The binder covered a largely hydrophobic patch of β-strands on its target, an Actinomycetes protein of the glyoxalase/bleomycin resistance/extradiol dioxygenase family, along with a neighbouring loop and part of a helix.

Target sequence: MEKMMFTNLPVFNLKRSVDFYTALGFKFNPQFTSETSTCMIVGKYNCIMLLENDTFAGFVDKPLAPTKKTVSCIVAITYASEDEVRAVCEKAFELGARNYKEPEVHGFMFGWGFEDLDGHIIEPFWMDQAEVMTVG

Starting minibinder, 92 residues: GKKLSVKEAARRLAELLKKYPPPEEDDDDPDDPGYLFNWALALYMLGKIAGSDGKNEKSHRKIIKKQARALAERLKDNPELQKILEEEFLAQ

Structure prediction before any mutation:
Amino acid sequence: MEKMMFTNLPVFNLKRSVDFYTALGFKFNPQFTSETSTCMIVGKYNCIMLLENDTFAGFVDKPLAPTKKTVSCIVAITYASEDEVRAVCEKAFELGARNYKEPEVHGFMFGWGFEDLDGHIIEPFWMDQAEVMTVG
Amino acid sequence: GKKLSVKEAARRLAELLKKYPPPEEDDDDPDDPGYLFNWALALYMLGKIAGSDGKNEKSHRKIIKKQARALAERLKDNPELQKILEEEFLAQ
């Protein structure tokens, strides 16, 4: 069986986060949606679970990290083109996400990123697989 | 009488979900999570609820009911299961 990944991120306000990520083009699995939690679909075998802070805290025995001031992880998500990476990041900035770096171009890859409304770092990126094949 | 605690309901539904797994291969729709992904996520979430501090009962019961409805739909031709799910999880 293929491995599956359910990444859990705490949020201050679920409706705000759902509105933010919906505007970025993400869809949600209604089977796993409550007043304090939801499943944001990322791929066939992975999702990001968004949980309000109190729900998230009920699953752990440590205080939640202050993600507006500290970083513990970066969530990188593939997109189909450089244009799509730029579009999703620029839309995030319009919606109040923080622009914390310049776009990165590294040969066969283009990446950018934003800090969402809860301080979580999301890095859209694209790899040009046609360029990789022609180099060989 | 009294209804099951959210933690006990999550534990019992998780045990029932394990008894009725979906097929290991779902449809080949890359944009649809499919039964296997949803079954695995349901087991994970019910396990988290069963181990939680018992707070957030309303939201946790909503998740439990949604998983019970999803199981009922997947196995809609099983009347004994339908009765168990209705009595244990959906009528309360």
């Amino acid at each position: 069986m293929e491995k599956m990944m359910f990444t859990n991120l705490p949020v201050f306000n679920l409706k705000r986060s759902v509105d933010f990520y919906t505007a970025l083009g993400f869809k949600f699995n209604p089977q796993f949606t409550s007043e304090t939690s939801t499943c944001m679909i990322v791929g066939k075998y992975n999702c990001i679970m968004l949980l309000e802070n109190d729900t998230f805290a009920g699953f752990v025995d440590k205080p939640l990290a202050p993600t507006k001031k500290t970083v513990s992880c970066i969530v990188a998500i593939t997109y189909a083109s450089e244009d799509e990476v730029r579009a999703v990041c620029e839309k995030a900035f319009e919606l109040g996400a923080r622009n914390y770096k310049e776009p990165e171009v590294h040969g066969f890859m283009f990446g950018w990123g934003f800090e969402d409304l809860d301080g979580h770092i999301i890095e859209p990126f694209w790899m040009d697989q046609a360029e990789v094949m022609t180099v060989g | 009488g009294k209804k099951l605690s959210v933690k006990e309901a999550a534990r019992r539904l998780a045990e029932l979900l394990k008894k009725y797994p979906p097929p290991e291969e779902d449809d080949d729709d890359p944009d649809d999570p499919g039964y296997l992904f949803n079954w695995a996520l349901a087991l994970y979430m019910l396990g988290k609820i069963a181990g939680s501090d018992g707070k957030n009962e309303k939201s946790h019961r909503k998740i439990i009911k949604k998983q019970a409805r999803a199981l009922a739909e997947r196995l809609k031709d099983n009347p004994e299961l339908q009765k168990i799910l209705e009595e244990e999880f959906l009528a309360q």

The binder's second helix lay across target Met4, Phe6, Phe32 and Met49, and its third followed the target loop from Pro30 to Thr36. Nothing was tested at the bench; all structures and binding outcomes came from a model. Each variant was made from the best binder so far, called the parent, and compared with it.

## Variant 1

Asn38→Asp with Gln67→Leu made predicted affinity fall sharply. The original amides, on the second and third helices, both hydrogen-bonded to target Gln31, and Asn38 also to target Asn29. The variant could not be placed reliably, perhaps because neither new side chain can donate a hydrogen bond.

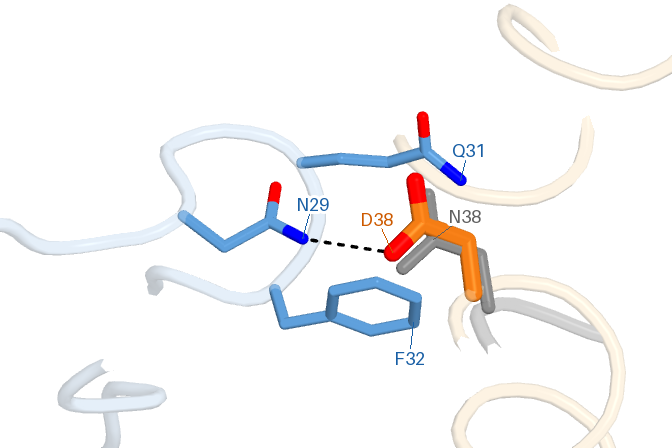
Asn38→Asp, with the old side chain gray, the new one orange, and target Asn29, Gln31 and Phe32 blue. Here and below, any dashes link polar atoms that lie close in one sampled model; a bond that most other predictions lack is treated as absent in the text.

## Variant 2

The second-helix edits Phe37→Ala and Ile49→Ala weakened the modelled interaction. The ring had lain against target Met4, Phe6, Tyr45, Asn46 and Cys47, whereas alanine reached only Met4. Binder Ile49 had merely grazed target Phe59, so the lost ring was the likelier cause.

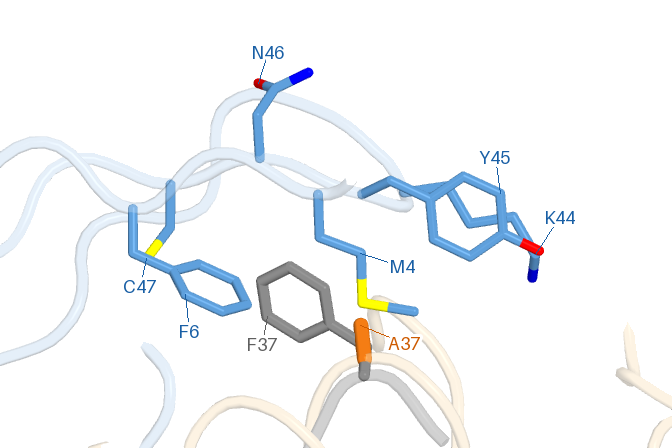
Phe37→Ala among target Met4, Phe6, Tyr45 and Cys47.

## Variant 3

With Met45→Glu and Lys66→Ala, the design was far less likely to bind, by the model. No dependable pose emerged. Glutamate probably suited methionine's nonpolar neighbours, target Phe32 and Met49, poorly, while alanine could not keep lysine's hydrogen bonds to the target backbone at Pro30 and Thr33.

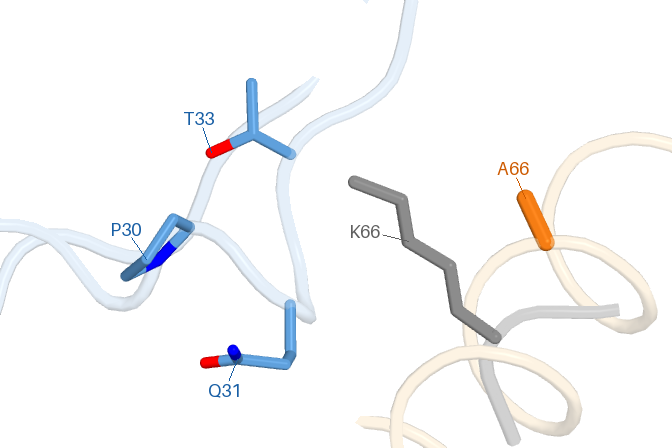
Lys66→Ala beside target Pro30, Gln31 and Thr33.

## Variant 4

Arg11→Lys and Ala70→Arg were expected to hurt badly. Position 11, on the first helix, had no lasting target contact, but Ala70, on the third, rested against target Gln31. A bulky arginine may have crowded that loop, though the pose was too uncertain to tell.

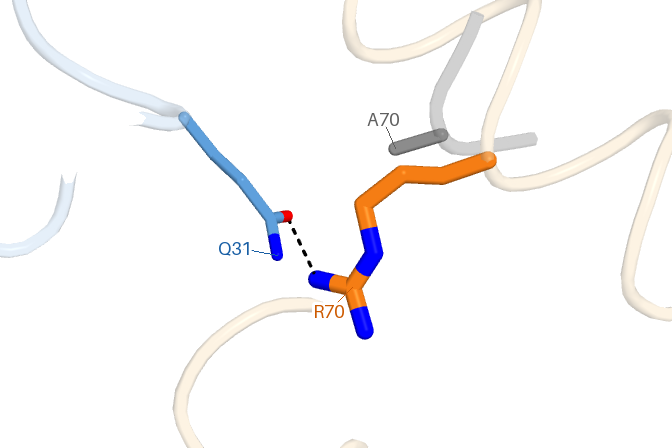
Ala70→Arg beside target Gln31.

## Variant 5

Predicted affinity dropped steeply with Phe37→Lys and Lys48→Trp, both on the second helix. One edit put a charge where the ring had met target Met4 and Phe6, and the other added bulk beside target Phe59. Either could explain why no convincing complex was found.

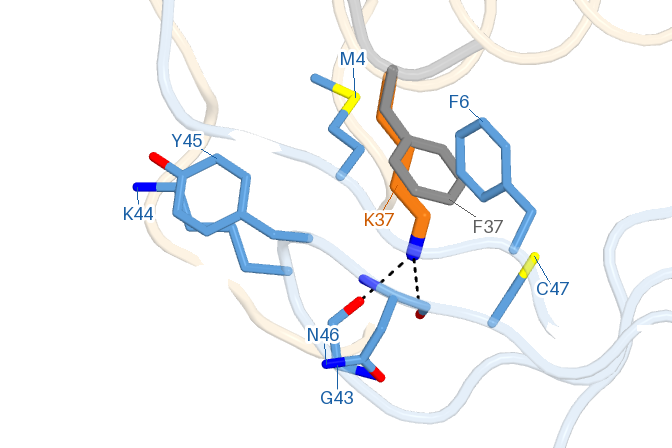
Phe37→Lys near target Met4, Phe6, Lys44 and Tyr45.

## Variant 6

Phe37→Ile, Tyr44→Ala and Ser59→Asn left the modelled interaction much weaker. Both lost rings had touched target Phe6, and the tyrosine and serine had hydrogen-bonded to target Asn8 and Thr36, respectively. Placement was unreliable, plausibly because the strands lost so much aromatic cover.

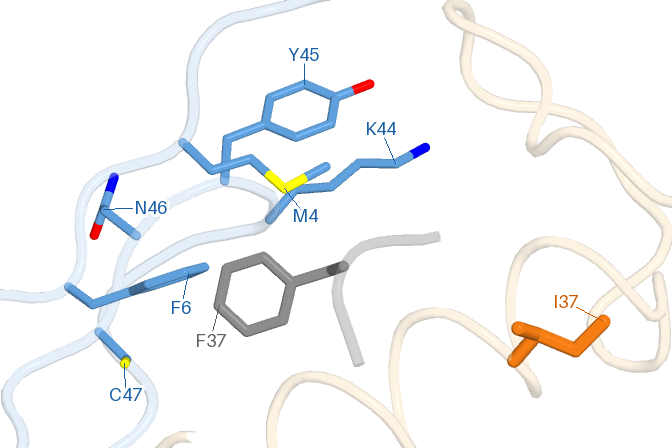
Phe37→Ile laid onto the parent's pose, with target Met4, Phe6 and Tyr45.

## Variant 7

Asp28→Glu with Gln67→Asn raised predicted affinity, and this variant became the parent. The shorter amide at 67 still hydrogen-bonded to target Gln31 and touched Phe32, but lost the bond to Gln31's backbone. Binder loop position 28 gave up a marginal contact with target Lys44. These contacts did not explain the gain.

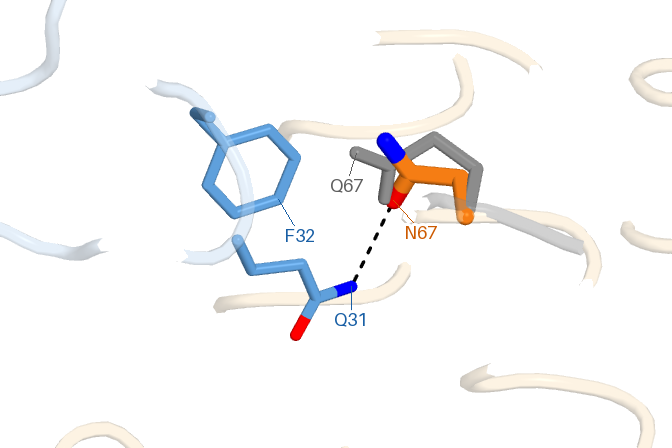
Gln67→Asn beside target Gln31 and Phe32.

## Variant 8

The adjacent third-helix edits Lys66→Ile and Asn67→Val made binding much less likely, by the model. Their nonpolar side chains could not replace the hydrogen bonds to target Pro30, Gln31 and Thr33, and β-branched residues also suit helices poorly. Both effects may have contributed to the unresolved pose.

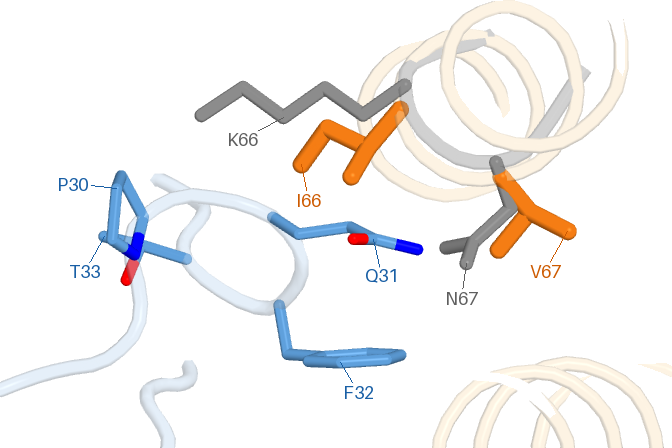
Lys66→Ile and Asn67→Val laid onto the parent's pose, along target Pro30 to Thr33.

## Variant 9

Ala42→Phe and Lys48→Met greatly weakened the modelled interaction. These second-helix positions had touched target Phe32 and Phe59, respectively. A ring may not have fitted where a methyl group already reached the target, but no trustworthy structure was available to check this.

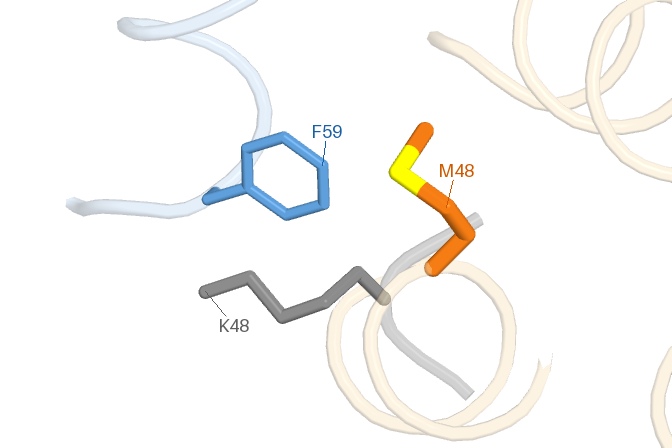
Lys48→Met beside target Phe59.

## Variant 10

Together, Phe37→Ala, Ala42→Leu and His60→Asn were expected to hurt severely. They removed the ring over the target's strands, added bulk against its Phe32 and replaced a third-helix contact with its Phe59. The binder's position became uncertain, and the three effects could not be separated.

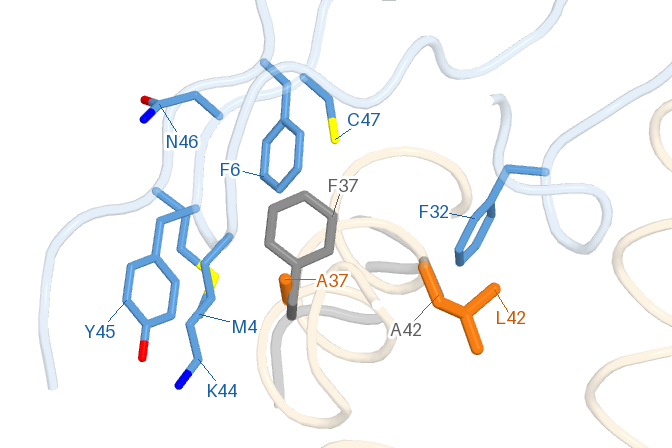
Phe37→Ala and Ala42→Leu with target Met4, Phe6, Phe32 and Tyr45.

## Variant 11

Lys48→Met and Lys66→Asn strengthened the modelled interaction, and both were carried forward. Methionine kept the contact with target Phe59, perhaps suiting the ring better than a charged residue did. Asparagine still touched target Gln31 and bonded to the Thr33 backbone, although the bond to Pro30 went, as did a salt bridge from binder Lys62 to target Glu35. Since Met48 was tolerated here, Ala42→Phe was the likelier problem in variant 9.

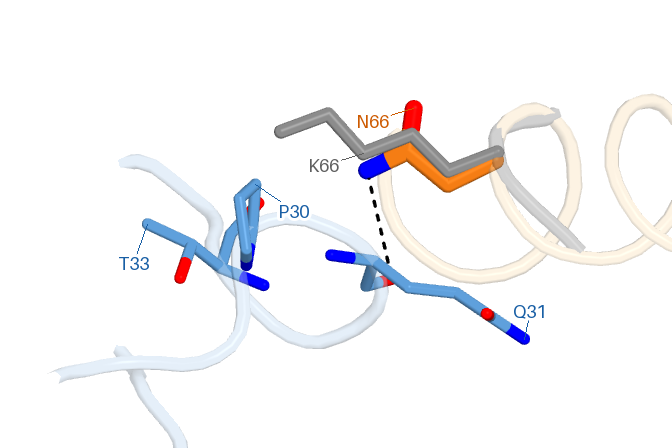
Lys66→Asn beside target Pro30, Gln31 and Thr33.

## Variant 12

Predicted affinity held about level with Lys18→Glu and Asn66→Lys, so the parent stayed. Position 18, on the first helix, made no persistent target contact. Lys66 regained its bond to the backbone of target Pro30 without evident benefit, suggesting that Met48 had supplied most of the previous gain.

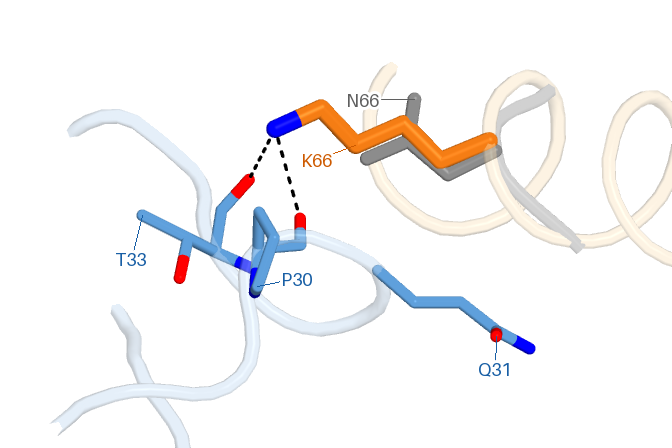
Asn66→Lys beside target Pro30, Gln31 and Thr33.

## Variant 13

Leu4→Lys, Glu28→Asp and Met45→Phe made binding more likely, by the model, and gave a new parent. Phe45 kept target Met49 as a neighbour and exchanged Phe32 for Ser37 and Phe59. The restored Asp28 formed a salt bridge with target Lys44, while binder loop position 4 stayed out of the interface. Aromatic packing and charge pairing may both have helped.

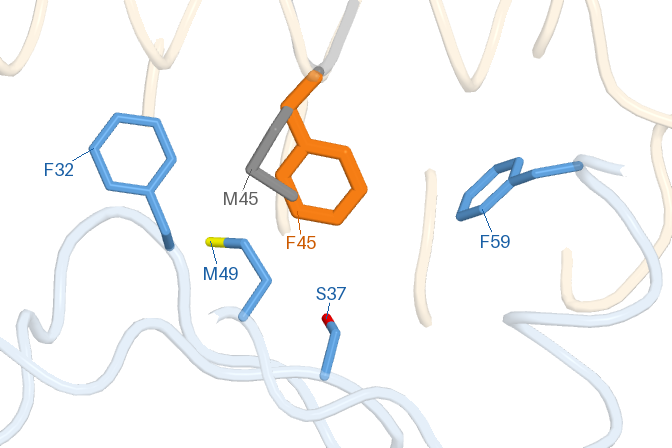
Met45→Phe among target Phe32, Ser37, Met49 and Phe59.

## Variant 14

A large fall in predicted affinity followed Pro33→Leu, Phe37→Gln and Ser59→Tyr. The loop proline had rested on target Ile41, and the serine had bonded to target Thr36. No clear pose remained, but trading the ring at 37 for a polar amide probably cost hydrophobic packing.

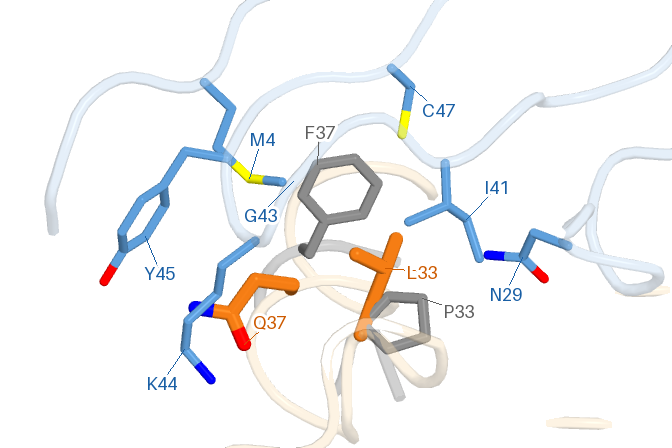
Phe37→Gln and Pro33→Leu with target Met4, Ile41, Tyr45 and Cys47.

## Variant 15

Pro33→Asn with Ala42→Trp was expected to hurt greatly. The complex could not be modelled reliably. As with phenylalanine and leucine at 42, crowding of target Phe32 was a plausible cause, though losing the rigid proline beside target Ile41 may also have mattered.

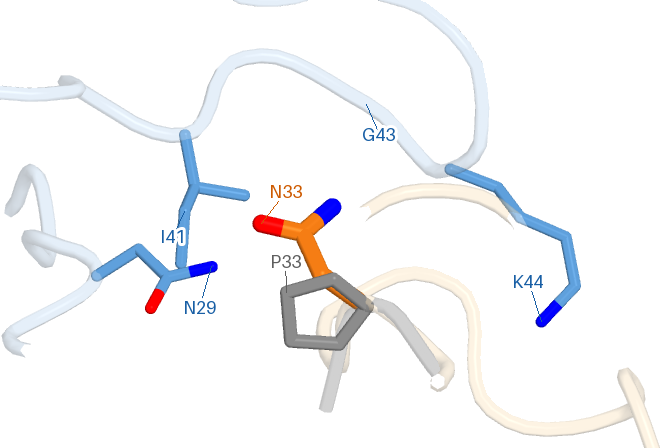
Pro33→Asn near target Asn29, Ile41 and Lys44.

## Variant 16

The modelled interaction became far weaker with Asn38→Ile and Tyr44→Asn on the second helix. Ile38 still touched target Phe32, and Asn44 target Phe6, but the hydrogen bonds from these positions to target Asn29, Gln31 and Asn8 disappeared. Packing alone seemed insufficient here.

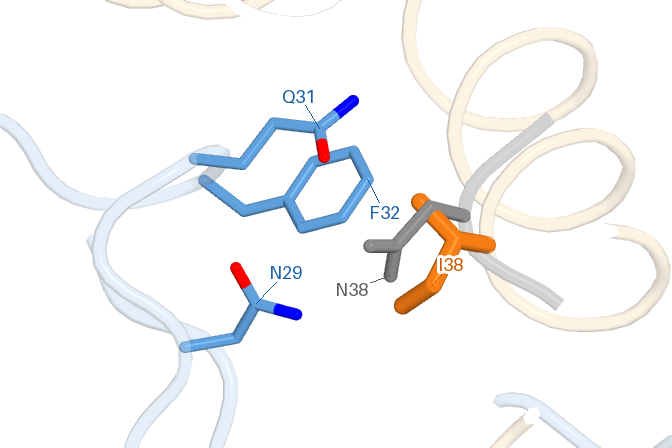
Asn38→Ile beside target Asn29, Gln31 and Phe32.

## Variant 17

Asp31→Arg, Ser59→Trp and Ile63→Leu sharply lowered predicted affinity. Reversing the charge at binder loop position 31 removed a salt bridge to target Lys27. On the third helix, tryptophan traded target Thr36 for hydrogen bonds to Ser34 and Ser37 and contacts with Thr55 and Phe59, while leucine kept target Phe32 but lost Thr33 and Ser34. The second helix also shed contacts, so tryptophan's new partners apparently did not compensate.

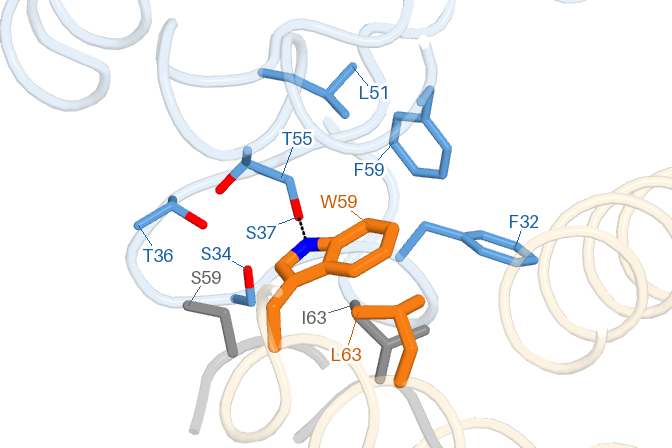
Ser59→Trp and Ile63→Leu with target Phe32, Ser34, Thr36, Ser37 and Phe59.

## Variant 18

By the model, Leu41→Tyr with Ile49→Trp was far less likely to bind. Leu41, midway along the second helix, had nestled among target Phe6, Phe32, Cys39 and Met49. Tyrosine may have been too large or polar there, and tryptophan added bulk near target Phe59. The pose was too doubtful to distinguish these causes.

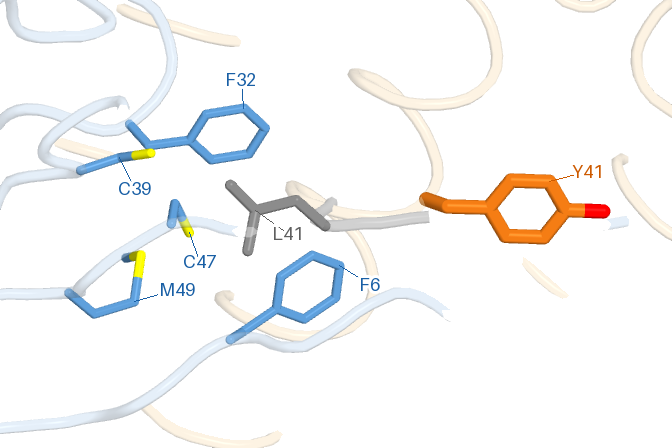
Leu41→Tyr laid onto the parent's pose, among target Phe6, Phe32, Cys39 and Met49.

## Variant 19

Asp26→Asn, Leu41→Val and Asp53→Ser weakened the modelled interaction severely, leaving no settled pose. Of the two loop residues, Asp26 had no regular target partner, and Asp53 had bonded to target Gly58 through backbone atoms that serine also has. Suspicion therefore fell on valine underfilling leucine's site, although that edit was not isolated.

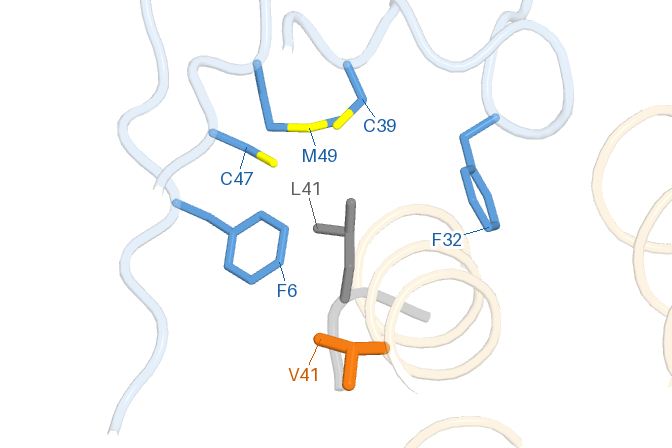
Leu41→Val among target Phe6, Phe32, Cys39 and Met49.

## The best design and what the target favored

Variant 13 was the best overall, with predicted affinity far above the start and a confidently modelled interface. It carried Leu4→Lys, Met45→Phe, Lys48→Met, Lys66→Asn and Gln67→Asn.

Final sequence: GKKKSVKEAARRLAELLKKYPPPEEDDDDPDDPGYLFNWALALYFLGMIAGSDGKNEKSHRKIIKNNARALAERLKDNPELQKILEEEFLAQ

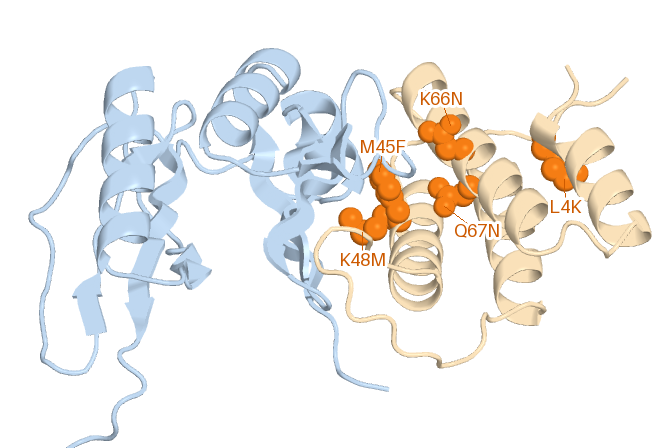
The final complex, with the target pale blue, the binder pale orange and side chains that differ from the start as orange spheres.

The predictions favored a hydrophobic face on the binder's second helix: an aromatic ring at 37, leucine at 41, a small residue at 42, and Phe45 and Met48 against target Phe59. Around it they favored hydrogen-bonding side chains, with Asn38 and Asn67 facing target Gln31, Tyr44 facing target Asn8, Ser59 facing target Thr36, and asparagine or lysine at 66. Binder Asp28 and Asp31 paired with target Lys44 and Lys27.

The changes to avoid, by the model, were replacing Phe37, resizing Leu41, enlarging Ala42 or Ala70, adding charge to the hydrophobic face and making the hydrogen-bonding positions nonpolar. Because edits always came in combinations, the preferences seen repeatedly, such as those at 37 and 42, were the best supported.